# Interface edits in a minibinder against a Zhongshania Hpt domain-containing protein

Target sequence: MSQNDSSNLSSVDAQLAELQRNYILKLDQKIKDILSVWQSVQNSPQPTDDIYNLHRAVHSVAGTSAILNFMEVSRICSSIELLLLPILKAETYEENTLSQIGTHMNELNTLRENHTYSATPINLED

Starting binder sequence: MTKRERAKRRLLAVARPIIRYFIESGGDGNSEEFDRYAALYAKARARHDRLVEAERRAEARRRR

Predicted starting complex, target first:
């Protein structure tokens, strides 16, 4: 067991693939949490803190998903992240923007419900 | 060493701190450190992918 430092000699691809497999276990709950915060946003008369929390959660999943090759999750979360920026900066709650976020939230939930997180293989070393 | 090979080595070098971060932190992705390495990774990956695609297109043109 003292060869953990030499396990850095195992391929980068192999280590990322292991992290990818482990992230699948977390991803379902992370998406549920995002959707729960989104419901809080829609139900709150003063959703400023909920919007900030939503942005942080979506940013985290977008970034991690991009690195671990969950590209549909990353695309959807990045789209939500971009739509949240004007709300965070101007505190304006335009109905069209909120509707577009809701569309992406539905898309994200569909991926979760259908178990279609199809991560692509990590082949950086090829 | 070709441009593609250098881009690949850069990408692997940036991937290693990300792997270390995920192992040590449990993979949360909510820190300034993570954001910094993720940005470097995204740039290195984009460059590598462009060079791989350019080689693939050049090979296809030679076969025509």
């Amino acid at each position: 067991m003292s060869q953990n430092d030499s396990s850095n000699l195992s391929s980068v691809d192999a280590q990322l693939a292991e992290l990818q497999r482990n992230y699948i276990l977390k991803l379902d709950q992370k998406i549920k949490d995002i959707l729960s915060v989104w419901q809080s946003v829609q139900n709150s008369p003063q959703p400023t803190d909920d919007i900030y929390n939503l942005h942080r959660a979506v940013h985290s999943v977008a970034g991690t998903s991009a690195i671990l090759n969950f590209m549909e999750v990353s695309r959807i979360c990045s789209s939500i992240e971009l739509l949240l920026l004007p709300i965070l900066k101007a505190e304006t709650y335009e109905e069209n923007t909120l509707s577009q976020i809701g569309t992406h939230m539905n898309e994200l939930n569909t991926l979760r419900e259908n178990h279609t997180y199809s991560a692509t293989p990590i082949n950086l070393e090829d | 060493m070709t441009k593609r090979e250098r881009a690949k080595r850069r990408l692997l070098a940036v991937a290693r701190p990300i792997i270390r971060y995920f192992i040590e932190s449990g993979g949360d992705g909510n820190s300034e450190e993570f954001d910094r390495y993720a940005a470097l990774y995204a740039k290195a990956r984009a460059r590598h992918d462009r060079l791989v695609e350019a080689e693939r297109r050049a090979e296809a043109r030679r076969r025509r």

All structures and changes in binding are predictions, not measurements.

## The two binder helices

Mutant F22L+H48Y has lower predicted affinity than the starting design, which serves as the initial reference. In binder helix 1, F22 touches target L19 and T64, whereas leucine reaches only L19. Position 48, in helix 2, only grazes the target with either side chain. The pair does not show which edit is responsible.

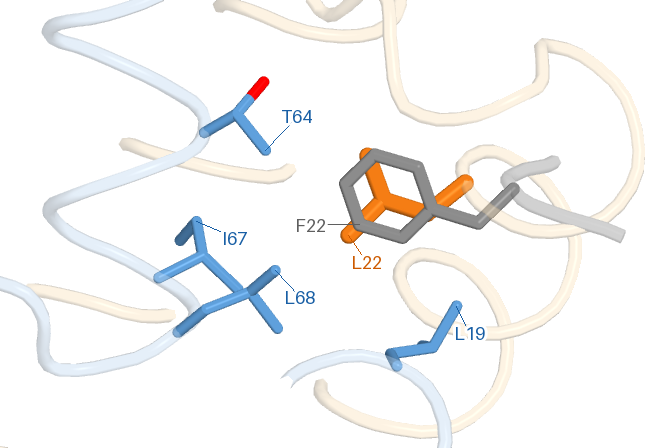
F22L beside target L19, T64, I67 and L68, with the old side chain gray, the new one orange and target residues blue. Only one of the repeated predictions is pictured each time, with dashes for its possible hydrogen bonds; a bond that most other predictions lack is treated as absent in the text.

The predicted effect of L11F+L12T is that binding gets much weaker. Binder position 11 still meets target L124, but L12 spans target V12, L124 and E125, and the shorter, polar threonine keeps only V12. Reduced nonpolar coverage may contribute.

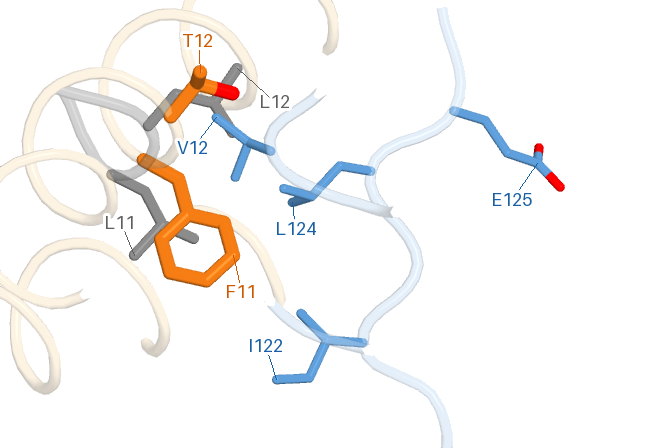
L12T and L11F with target V12, I122, L124 and E125.

There is reason to expect that K8M+G27L greatly weakens binding. Methionine lacks the amine through which binder K8, in helix 1, hydrogen-bonds to the backbone of target E125. In the binder loop, L27 merely brushes target K26 and appears to offer little compensation here.

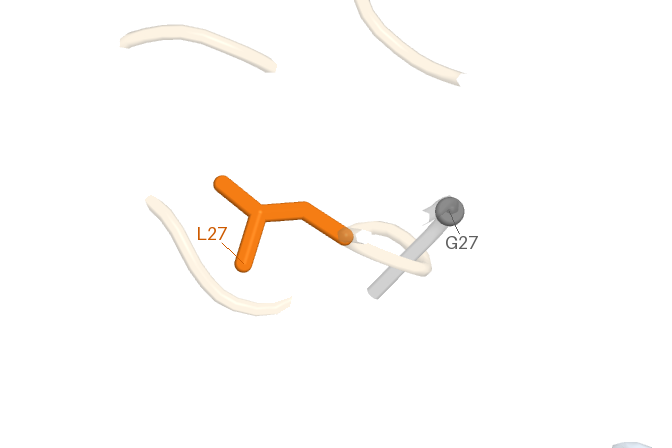
Close-up of G27L.

Mutant Y41E+R45I has far lower predicted affinity than the reference. In helix 2, Y41 lies against target I67 and L124, while R45 hydrogen-bonds to target N69 and touches L124. The mutant docks differently, with E41 at target H59 and G63, and I45 at target A66 and I67. The original pair may therefore help orient the binder.

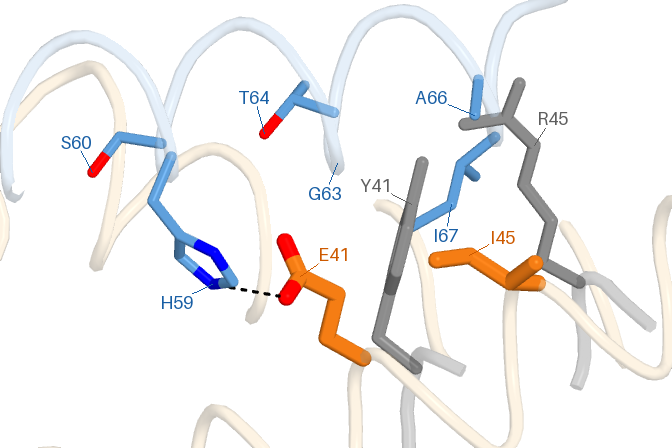
Y41E and R45I near target H59, G63, A66 and I67, with the old binder overlaid on the new pose.

The expected effect of I19P+F22M is that binding gets weaker. Binder I19 nestles among target V12, Q15, L16 and L19, but neither new residue holds a lasting contact, and the binder shifts. Proline, which lacks a backbone NH, may also distort helix 1.

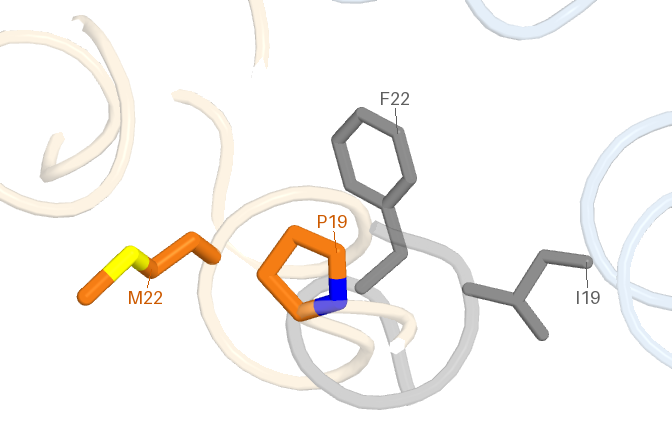
I19P and F22M, with the old binder overlaid on the new pose.

L11N+R45L is expected to weaken binding greatly. The edits replace a nonpolar partner of target L124 and the hydrogen-bond donor to target N69. The mutant cannot be placed reliably on the target, so its contacts are unknown.

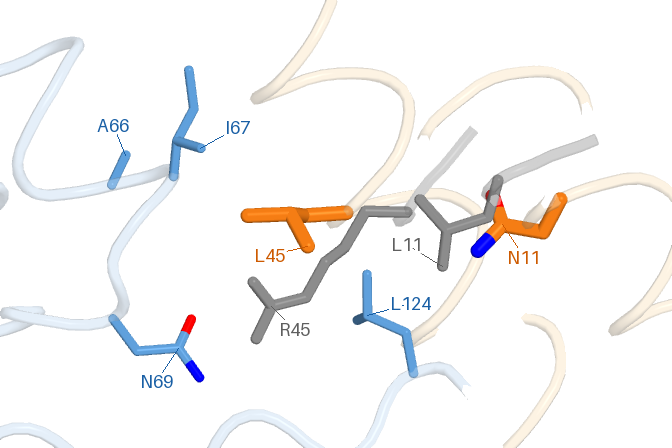
R45L and L11N overlaid on the earlier design's pose, near target A66, I67, N69 and L124.

Mutant L12R+I19V has lower predicted affinity than the reference. Binder R12 gains a salt bridge to target D13 but leaves V12 and L124, while the smaller valine loses target V12 and L19. The new charge pair apparently cannot offset the lost nonpolar contact.

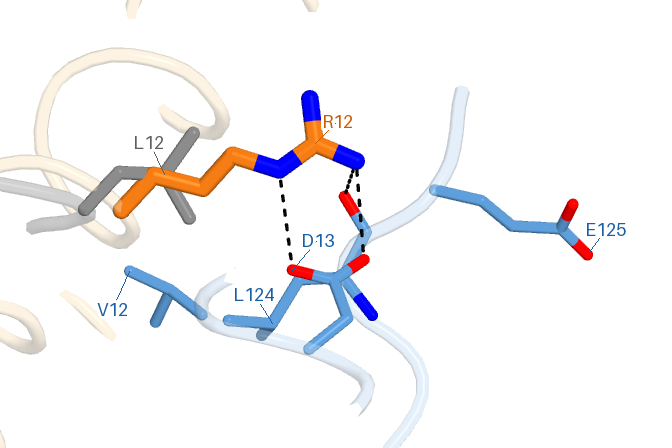
L12R with target V12, D13, L124 and E125.

## The end of helix 1 and the binder loop

The predicted effect of F22L alone is that binding stays about the same, so the starting design remains the reference. Leucine keeps target L19 and gives up T64, and the salt bridge from binder D28 to target K30 disappears. Neither lost contact seems essential. This implicates H48Y in the earlier F22L+H48Y result, although its marginal contacts do not explain why.

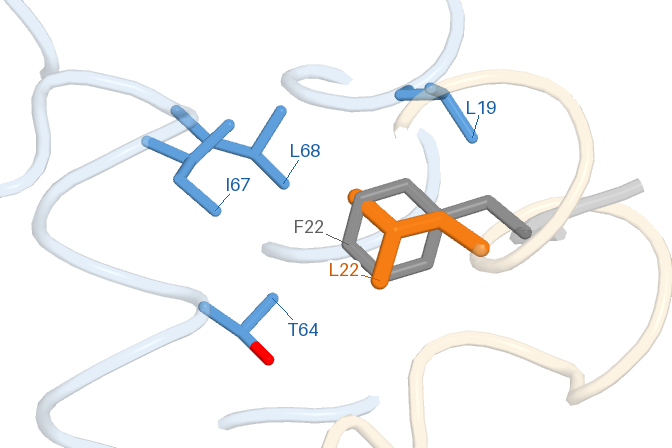
F22L with target L19, T64, I67 and L68.

There is reason to expect that F22L+G27L strengthens binding, and this mutant becomes the reference. Where glycine offers no side chain, binder L27 now rests against target L19, N22, Y23 and K26. Binder L22 touches target L19 and L68, and the G29 backbone gains a hydrogen bond to target T64.

Because F22L alone is neutral, the gain points to G27L, probably through burial of nonpolar surface. L27 makes little contact in K8M+G27L, which retains F22, so its fit may depend on the smaller residue at position 22.

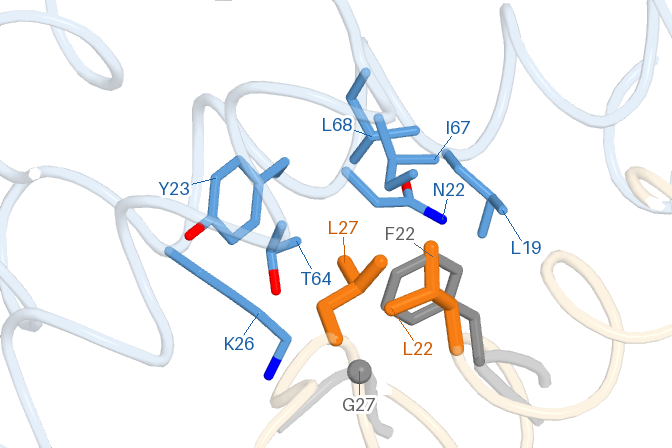
G27L and F22L with target L19, N22, Y23, K26, T64 and L68.

Mutant G29D has higher predicted affinity than this reference and replaces it, carrying F22L+G27L+G29D forward. Glycine bonds to target S60 and T64 through its backbone alone. Aspartate forms a salt bridge with target K30, hydrogen bonds with Y23 and T64, and backbone hydrogen bonds with R56 and S60. A short carboxylate plausibly suits this cluster of hydroxyl groups and positive charge.

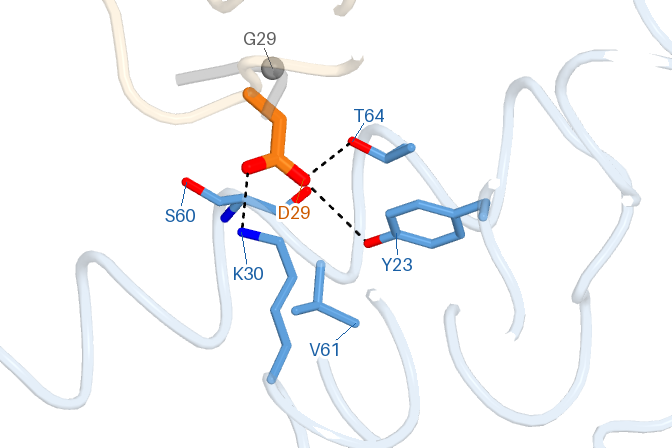
G29D with target Y23, K30, S60, V61 and T64.

## Contacts with the target's C-terminal tail and helices

The computed effect of L11F+D28N is that binding gets weaker. Phenylalanine loses the contact that binder L11 makes with target L124, and binder K8 loses its hydrogen bond to the backbone of target D126. Loop position 28 has no persistent target partner before or after the edit.

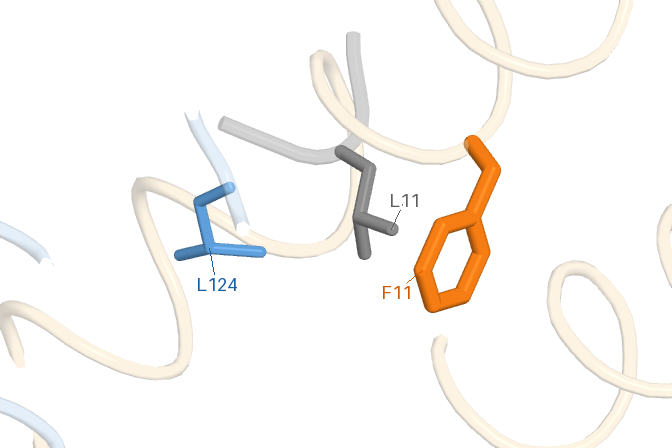
L11F with target L124.

L11F+H48Y is expected to weaken binding. Binder F11 again misses target L124, and K8 no longer bonds to the backbone of target E125 or D126. Neither histidine nor tyrosine at position 48 engages the target consistently, so the contacts suggest a loosened hold on the tail.

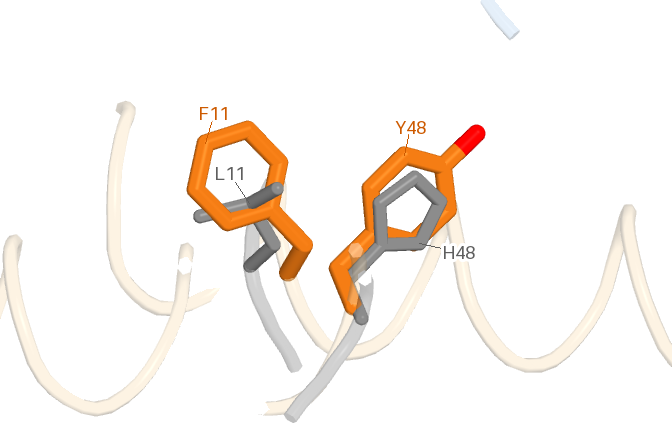
L11F and H48Y, with the old binder overlaid on the new pose.

Mutant L11F+D29G has far lower predicted affinity than the reference. Here F11 does reach target L124, but the return to glycine removes the salt bridge to target K30 and the hydrogen bond to Y23. The drop is consistent with the earlier benefit of aspartate.

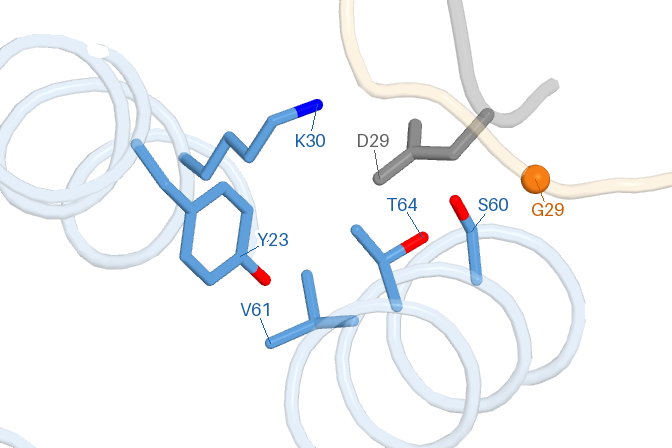
D29G with target Y23, K30, S60, V61 and T64.

The predicted effect of L11F alone is that binding gets weaker. Position 11 loses target L124, binder K8 loses its bond to target D126, and binder L12 leaves target V12. Binder R16 picks up target L124, evidently without making up the difference.

Every mutant containing F11 fares worse, whether or not the ring touches L124, which suggests that leucine's shape better accommodates the tail. L11F could account for the losses seen alongside D28N and H48Y, while the larger loss with D29G supports a separate role for D29.

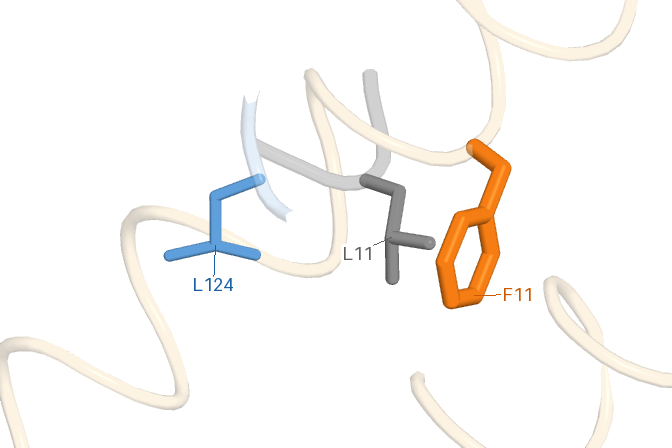
L11F beside target L124.

There is reason to expect that I18N+R45W makes binding much weaker. Binder position 18, in helix 1, still touches target I67 but now presents a polar amide to a nonpolar side chain. Tryptophan trades the hydrogen bond to target N69 for contact with M71, and binder K8 loses its bonds to the tail. The two edits cannot be separated here.

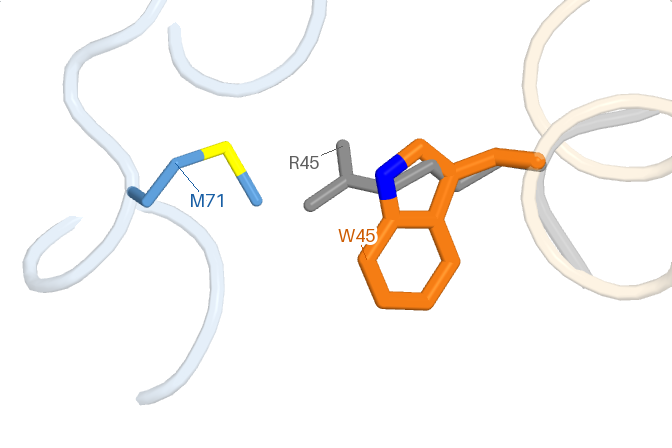
R45W near target M71, with the old binder overlaid on the new pose.

Mutant D29L+D35M has far lower predicted affinity than the reference. Leucine remains against target K30 and T64 but cannot reproduce the carboxylate's bonds. In helix 2, D35 forms a salt bridge with target R56 and a hydrogen bond with H59, whereas methionine simply touches H59 and S60. Nonpolar contact seems a poor substitute on this basic, polar surface.

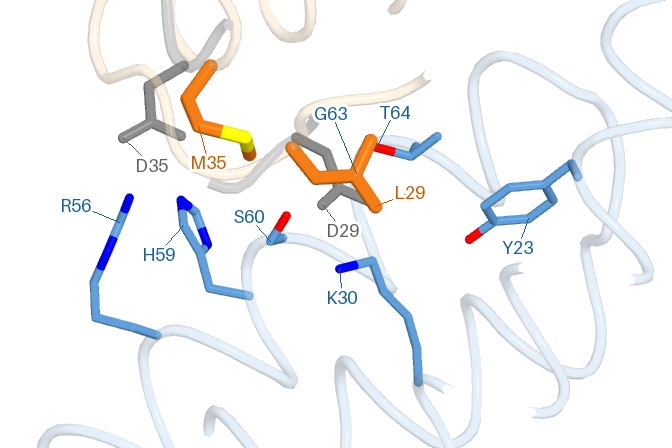
D29L and D35M with target Y23, K30, R56, H59, S60 and T64.

## The complete interface

The best design is F22L+G27L+G29D. It has a confidently modelled interface and is predicted to bind more strongly than the start.

Final binder sequence: MTKRERAKRRLLAVARPIIRYLIESGLDDNSEEFDRYAALYAKARARHDRLVEAERRAEARRRR

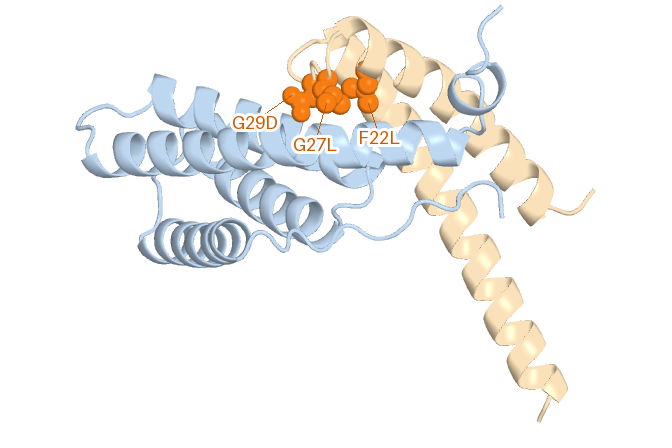
The final complex, with the target pale blue, the binder pale orange and the side chains changed by F22L+G27L+G29D as orange spheres.

The predictions favor a binder loop with leucine at 27, against target L19, N22, Y23 and K26, and aspartate at 29, bonded to target Y23, K30 and T64. Binder position 22 accepts phenylalanine or leucine, though the benefit of L27 appears only with leucine. At binder position 11, beside target L124, leucine is preferred to phenylalanine.

Support for other positions comes from contacts and paired edits and is less direct. It favors aliphatic side chains at binder 12, 18 and 19, covering target V12, L16, L19, I67 and L124, with aromatic F34 and Y41 also against target I67. Charged binder residues supply the polar links: K8 to the target's tail backbone, D35 to target R56 and H59, and R45 to target N69.

The predictions argue against shortening the nonpolar residues at binder 12 and 19, making that helix face polar, or introducing proline there. They also disfavor replacing the charged residues at 8, 29, 35 and 45 with nonpolar ones.